# Side-chain edits in a minibinder for an ImmA/IrrE family metallo-endopeptidase

The starting design was a 66-residue minibinder that lay against its target, an ImmA/IrrE family metallo-endopeptidase from Lactobacillaceae, chiefly through its first helix. All structures and binding outcomes here came from computation, and none was measured.

Target sequence: MNDILEELFKYIRSLGIEARLMQLSPFTPSACNPHTRRIAVNMNWYNKGELPFQVAHEIGHVLNEDDACILYYSTDVSKSKIEHAANSTALDLLIPIYFRDCDFENVNAANFMSKLAIPARMEEEVRNKLTVYFWGRQ

Starting binder: MDELEKLIELAKKEAEELKEALGEDDDIFRVIPLTSPNGYTIAIQFKNGRVFFFLFKDGETFELIN

Backbone model:
Amino acid sequence: MNDILEELFKYIRSLGIEARLMQLSPFTPSACNPHTRRIAVNMNWYNKGELPFQVAHEIGHVLNEDDACILYYSTDVSKSKIEHAANSTALDLLIPIYFRDCDFENVNAANFMSKLAIPARMEEEVRNKLTVYFWGRQ
Amino acid sequence: MDELEKLIELAKKEAEELKEALGEDDDIFRVIPLTSPNGYTIAIQFKNGRVFFFLFKDGETFELIN
């Protein structure tokens, strides 16, 4: 069940972001247009566990108002910063959804990252954001 | 149709579907097949400057690079 995806779609609809659900080749990743505030979601992506983070990443580009020219003309350094910011925004979206009914003593950051295929290099940021999230709940 | 021609046509078709879904009104300007150590990258460039990259590895799969 993709209840995380449904929560993401519900959230972005409230922000005027449109999701277009598509059936493309199994290896075509989702995409976005920050100018039109649209995301194209490939519901045929071969690894269904990856979809929530993949979609949240594209939502991140829209929320960050990333320039379309930077997204495809960027150098490695400029693109790396934009991609990291999109991943960071994606975590800000996913953590409240994933952990809303989870008590702090049951938090497993490694399991969260593994289930959603979050890049391992983000582990410190994930742990920091989890700390902030649970602190804000109490 | 040979394998490269099939991959180019697939990349073009999916680039058009993505462009339409994303609300862009433009035409393909250029198709650029690029070699790589393990296969091809096919760049689909639109007249407004947007480029979608489709990576094909060893004839199995491809991916879009945003």

Target residues are labelled as such; all others belong to the binder. In helix 1, Glu14 hydrogen-bonded to target Ser25 and Thr28, Glu17 and Leu18 rested on target Leu24, and Ala21 met target Arg20 and Met22. Leu22 sat against target Ala31, Cys32, Asn33, Arg38, Ile39 and Ala40. Nearby, Glu24 bonded to target Asn33. Strand 3 reached target Cys32, Tyr72 and Tyr73, while helix 2 lay along target Phe27 and Pro29. Each candidate was made from, and compared with, the best design so far, called the parent.

1. Against the parent, Gly23Phe/Phe62Trp lost on predicted binding. Gly23, in the loop after helix 1, had grazed target Thr36 and Arg38, and Phe62 in helix 2 had grazed target Ser25, Phe27 and Thr28. Both edits added bulk, but the candidate could not be placed reliably, so any crowding remained conjecture.

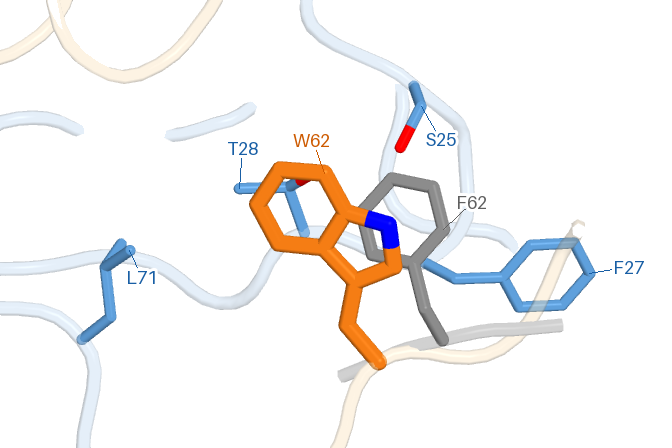
Phe62Trp beside target Ser25, Phe27 and Thr28, with the old side chain gray, the new one orange and target residues blue. Dashes in these pictures mark polar contacts in a single prediction; the text counts only contacts that most of the models share.

2. When Leu22Gln/Gly49Tyr was applied, predicted binding weakened sharply, and no dependable pose emerged. A polar amide probably suited the partly hydrophobic site around target Ala31, Ile39 and Ala40 less well than leucine. Tyrosine also added a ring in strand 3, where the Gly49 backbone had bonded to target Tyr73.

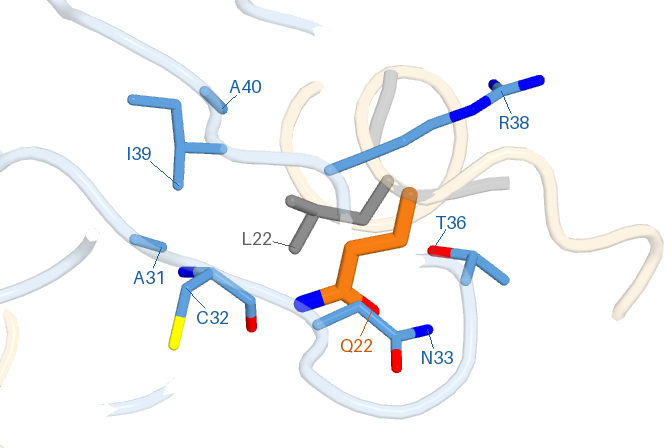
Leu22Gln, overlaid on the parent's pose, among target Ala31, Cys32, Asn33, Ile39 and Ala40.

3. Following Glu14Val/Leu18Phe, the modelled complex was less stable and its arrangement uncertain. Valine could not supply the side-chain hydrogen bonds of Glu14 to target Ser25 and Thr28, and phenylalanine may have fitted poorly against target Leu24.

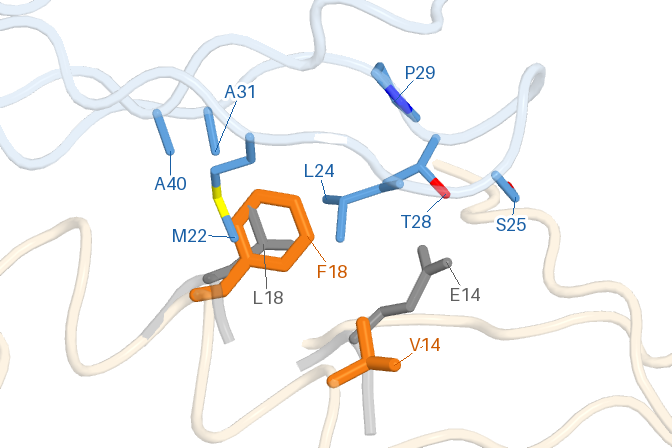
Glu14Val/Leu18Phe near target Leu24, Ser25 and Thr28.

4. For predicted binding, Glu14Thr/Glu20Gln/Asn66Asp was detrimental. Threonine was polar but perhaps too short to replace Glu14. Glu20 had only brushed target Arg38, and the terminal Asn66 had bonded to target Lys79 through its backbone. Without a trustworthy pose, the effects could not be separated.

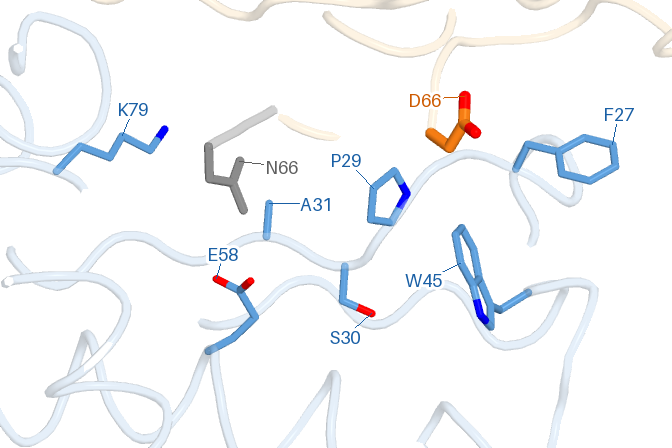
Asn66Asp, overlaid on the parent's pose, near target Phe27, Pro29 and Lys79.

5. With Thr41Asp/Ile44Val introduced, predicted affinity rose, and the candidate became the parent. Neither strand 2 position held a steady target contact before or after. Val51 newly packed against target Tyr73, suggesting an indirect adjustment of the sheet.

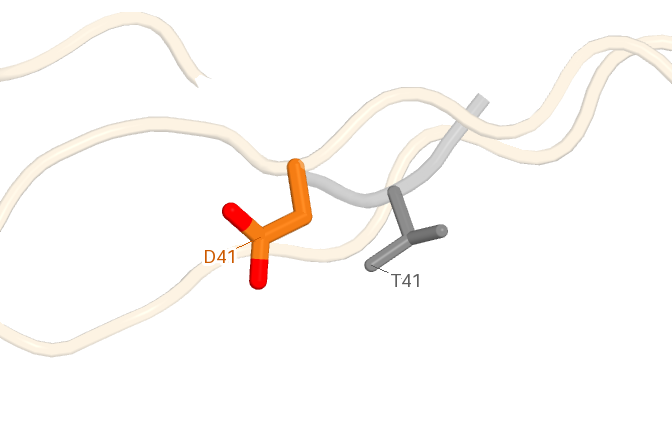
Thr41Asp, with no target residue close enough to be shown.

6. Relative to the parent, Glu14Met/Gly49Ile was predicted to bind less well. Met14 lay against target Thr28 without the glutamate's hydrogen bonds, and Ile49 met target Asn33 instead of bonding to target Tyr73. The binder shifted, loosening Leu18 and Ala21 from their partners. New bonds from Lys13 and Glu17 to target Ser25 apparently did not compensate.

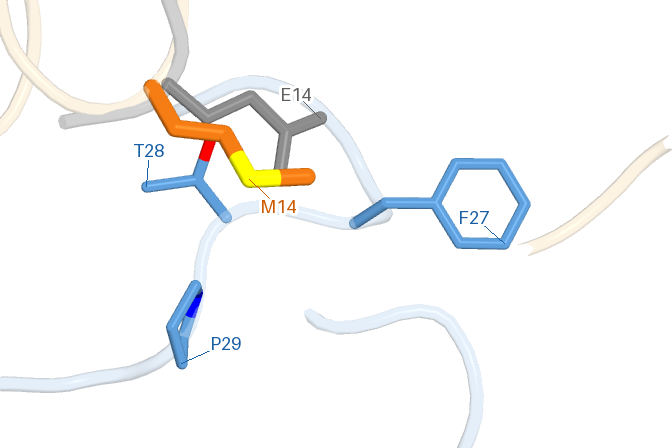
Glu14Met near target Phe27, Thr28 and Pro29, with the parent overlaid on the new pose.

7. When Leu10Ser/Asn48Phe/Phe53Arg was applied, predicted binding stayed about the same, and the parent was kept. Leu10 had only skimmed target Ser25, Asn48 target Cys69, and Phe53 target Pro29 and Tyr72. None of the replacements made steady contact. Hydrogen bonds from the Leu22 backbone to target Asn33 and from Gln45 to target Tyr73 disappeared at little apparent cost.

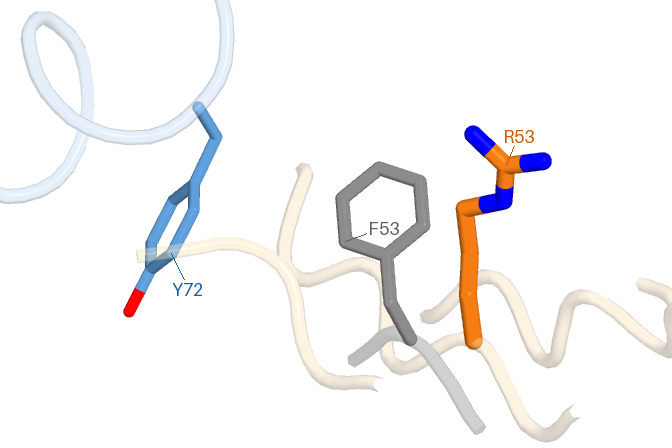
Phe53Arg near target Tyr72.

8. Following Glu14Asp/Glu24Arg, the complex was predicted to be less stable. Asp14 kept the bonds to target Ser25 and Thr28, while Arg24 left target Asn33 for the backbone of target Cys32. The binder moved, and although Phe56 gained target Phe27, bonds from Gln45 and Gly49 to target Tyr73 and from Arg50 to target Cys32 were lost. Preserving the hydrogen bonds at position 14 was thus not sufficient.

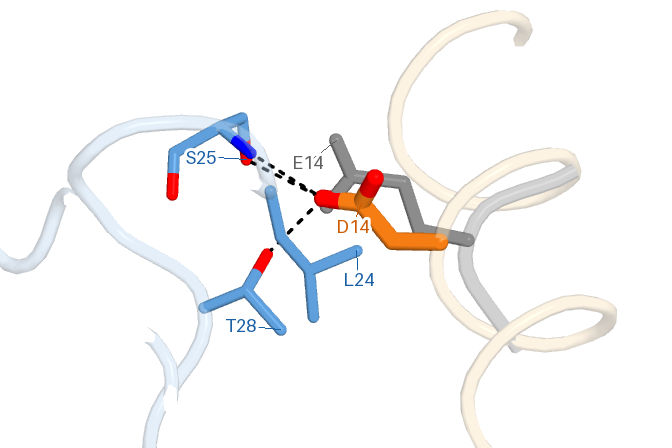
Glu14Asp with target Leu24, Ser25 and Thr28.

9. As far as modelled binding went, Glu17Met/Leu34Lys was beneficial and was carried forward. Glu17 had rested on target Leu24 alone, whereas Met17 also covered target Met22. A flexible, nonpolar side chain plausibly suited this hydrophobic pair better than a carboxylate, although Lys34, away from the interface in strand 1, may have contributed. Lys57 gained contact with target Phe27, while Gln45 and Val51 released target Tyr73.

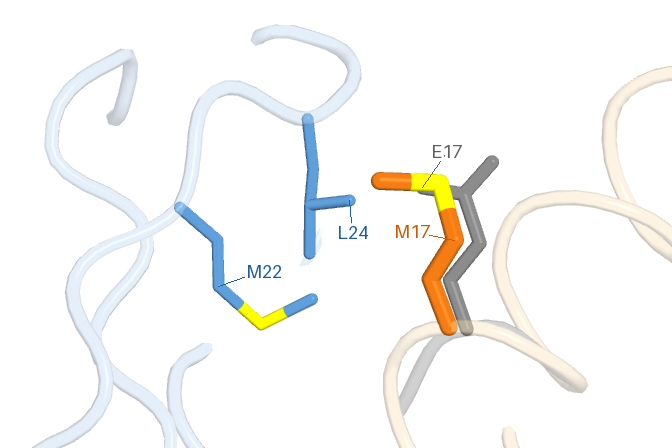
Glu17Met with target Met22 and Leu24.

10. With Glu24Arg/Leu64Val introduced, computed affinity fell steeply. Arg24 gave up the hydrogen bond and close packing with target Asn33. In helix 2, the shorter Val64 no longer reached target Ser25 and Pro26. The binder shifted, Phe54 left target Thr28, and Lys57 and Glu60 left target Phe27, so both ends of the interface suffered.

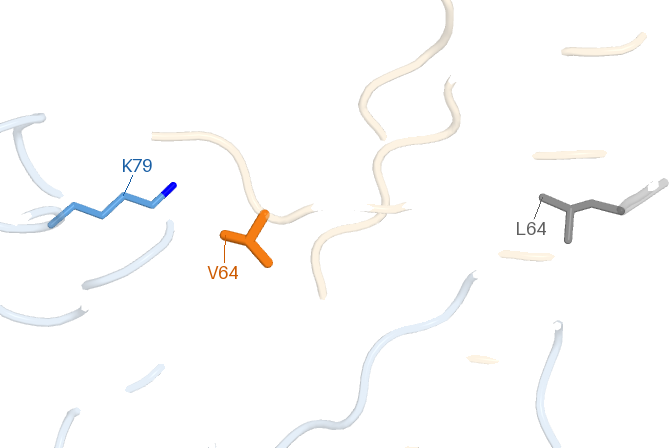
Leu64Val and target Lys79, with the parent overlaid on the new pose.

11. Against the parent, Glu14Met/Met17Lys lost by a wide margin on predicted binding. Met14 made no hydrogen bonds and scarcely reached target Leu24, while the charged Lys17 only brushed target Met22. Leu22 also lost its packing with target Arg38. New contacts from Leu18, Glu24 and Phe53 seemingly could not offset the weakened grip of helix 1.

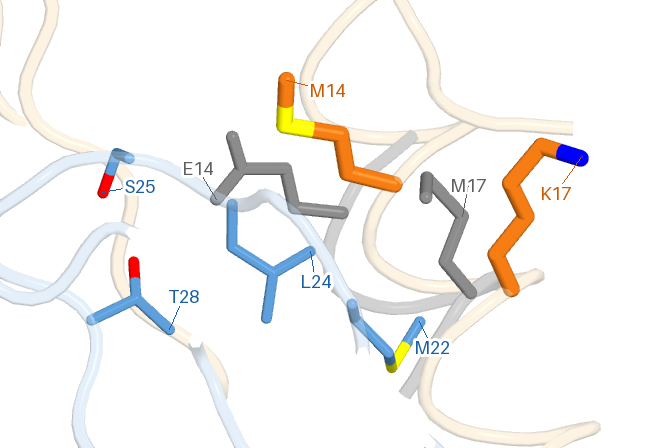
Glu14Met/Met17Lys near target Met22, Leu24, Ser25 and Thr28.

12. When Glu24Asp/Phe53Trp/Leu64Met was applied, modelled binding weakened. The shorter Asp24 kept the bond to target Asn33 but lost the packing, and Trp53 stayed marginal at target Pro29. Met64 traded target Ser25 and Pro26 for a glancing contact with target Pro29. Thr61 reached target Phe27 in the shifted pose, but the lost packing probably mattered more.

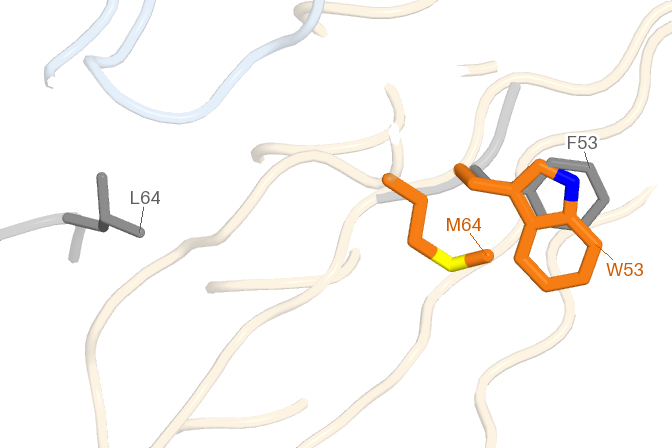
Phe53Trp/Leu64Met, with the parent overlaid on the new pose and no target residue close enough to be shown.

13. Following Leu18Phe/Gly23Phe/Gly49Phe, the predicted complex was much less stable and had no reliable geometry. Rings replaced the leucine on target Leu24 and the glycines bordering target Thr36 and Tyr73. Each position had already been enlarged in a losing candidate, consistent with limited room or a need for glycine's backbone freedom.

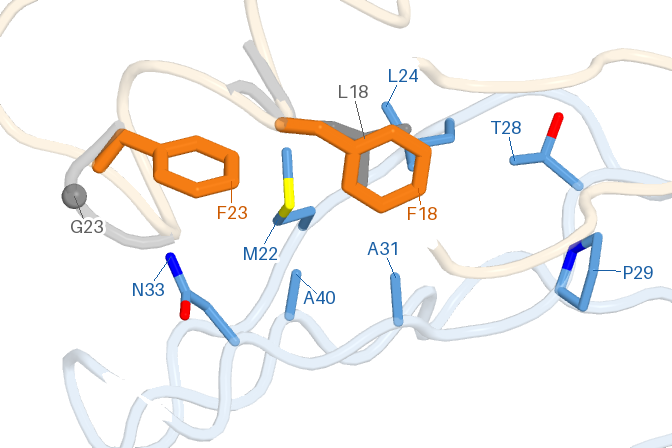
Leu18Phe/Gly23Phe near target Met22, Leu24 and Asn33.

14. For computed binding, Phe53Tyr/Asp58Lys/Thr61Val was beneficial, giving a new parent. Tyr53 grazed target Pro29 as phenylalanine had, and positions 58 and 61 had no steady contact before or after. The Asn48 backbone gained a bond to target Tyr73, but the edited residues' own contacts did not explain the improvement.

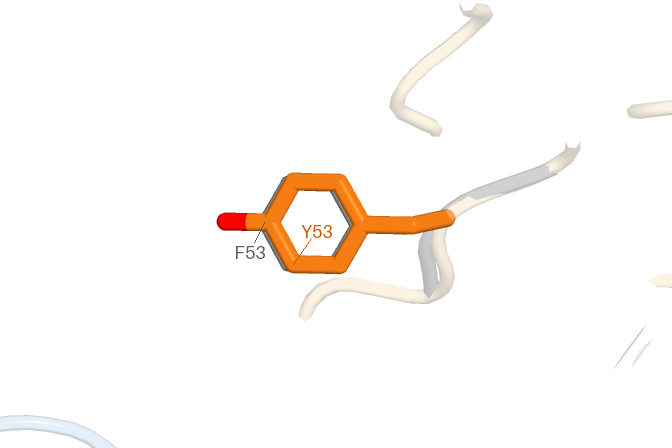
Phe53Tyr, with no target residue close enough to be shown.

15. With Glu14Gln/Phe56Ile/Leu64Gln introduced, predicted affinity fell. Gln14 still bonded to target Thr28 and the backbone of target Ser25, but lost the serine side chain and target Leu24. Position 56 in strand 3 moved from target Ser25 to target Phe27, and Gln64 remained peripheral. The binder settled differently, gaining contacts along target Phe27 to Pro29 but separating Met17 from target Met22, Ala21 from target Arg20, and Leu55 from target Phe27.

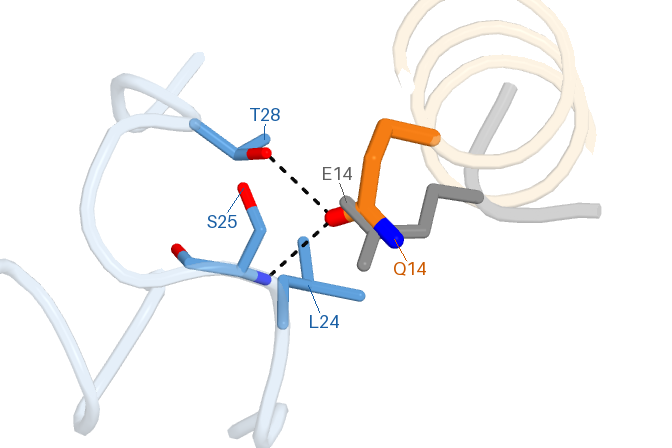
Glu14Gln with target Leu24, Ser25 and Thr28.

16. Against the parent, Leu7Ala/Glu20Ala/Thr35Val won on predicted binding and was retained. Positions 7 and 35 stayed off the interface, and Ala20 brushed target Arg38 as glutamate had. Leu64 settled onto target Pro26 while Glu60 left target Phe27. Alanine favors helices and valine favors strands, so the benefit may have come through the binder's fold.

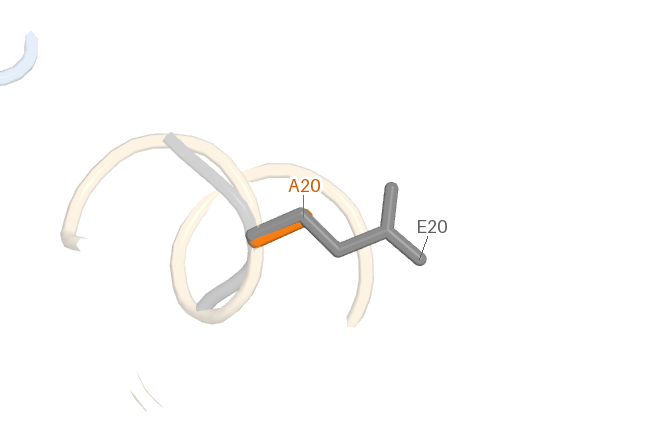
Glu20Ala, with no target residue close enough to be shown.

17. When Leu22His/Gly23Ala/Phe54Met was applied, predicted binding weakened greatly, leaving the pose unresolved. Histidine, like glutamine earlier, put a polar group where leucine had fitted. The candidate also replaced the adjoining glycine and removed the ring lying on target Thr28, so no single cause could be assigned.

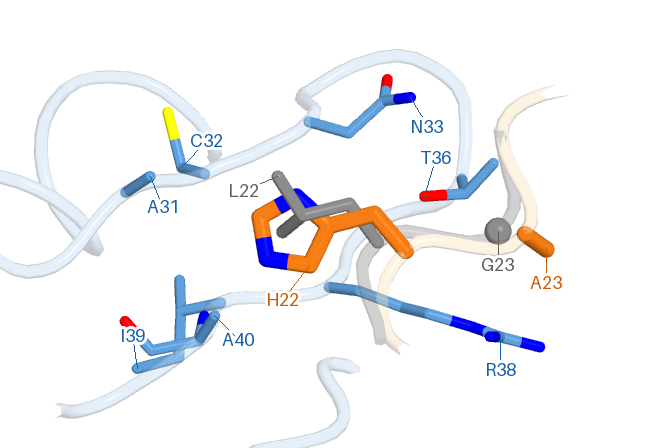
Leu22His/Gly23Ala, overlaid on the parent's pose, near target Ala31, Asn33, Thr36, Arg38 and Ala40.

18. Following Glu24Leu/Lys47Glu, the modelled complex was about equally stable, and the parent was kept. Leu24 of the binder packed against target Asn33 without a hydrogen bond, and loop position 47 stayed out of steady contact. Alongside the arginine and aspartate candidates, this suggested that packing on target Asn33 mattered more than bonding to it.

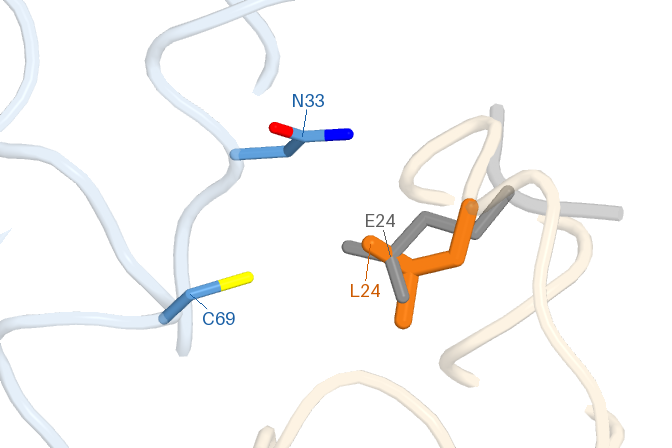
Glu24Leu with target Asn33 and Cys69.

The best design was candidate 16, which accumulated Thr41Asp/Ile44Val, Glu17Met/Leu34Lys, Phe53Tyr/Asp58Lys/Thr61Val and Leu7Ala/Glu20Ala/Thr35Val. It was predicted to bind far better than the starting design, with a confidently modelled interface.

Final binder: MDELEKAIELAKKEAEMLKAALGEDDDIFRVIPKVSPNGYDIAVQFKNGRVFYFLFKKGEVFELIN

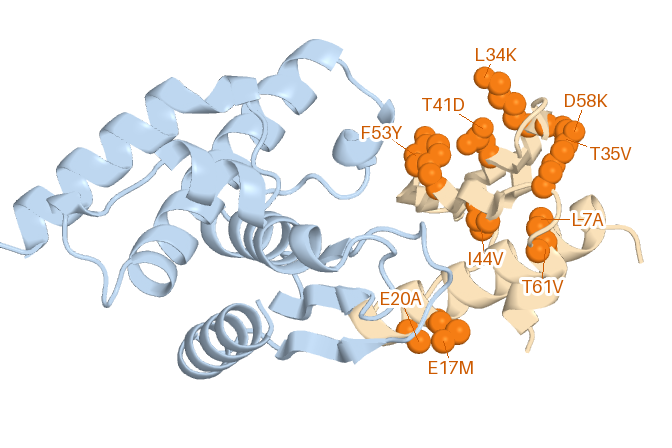
The final complex, with the target pale blue, the binder pale orange and side chains that differ from the start as orange spheres.

The predictions favored an interface carried by helix 1: glutamate at 14 bonding to target Ser25 and Thr28, nonpolar Met17 and Leu18 over the patch formed by target Met22 and Leu24, a small Ala21, and leucine at 22 against target Ala31, Ile39 and Ala40. Position 24 appeared to need packing on target Asn33, which glutamate or leucine supplied. Arg50 bonded to the backbone of target Cys32, while Phe54, Leu55, Phe56, Lys57 and Leu64 lined the target loop from Ser25 to Thr28.

The predictions disfavored candidates that replaced Glu14, Gly23, Gly49 or Leu64, or that carried lysine at 17, phenylalanine at 18, a polar residue at 22, or arginine or aspartate at 24. Because edits always came in groups, these preferences remained inferences. Overall, the models favored preserving the central contacts, covering the hydrophobic patch, and refining positions outside the interface.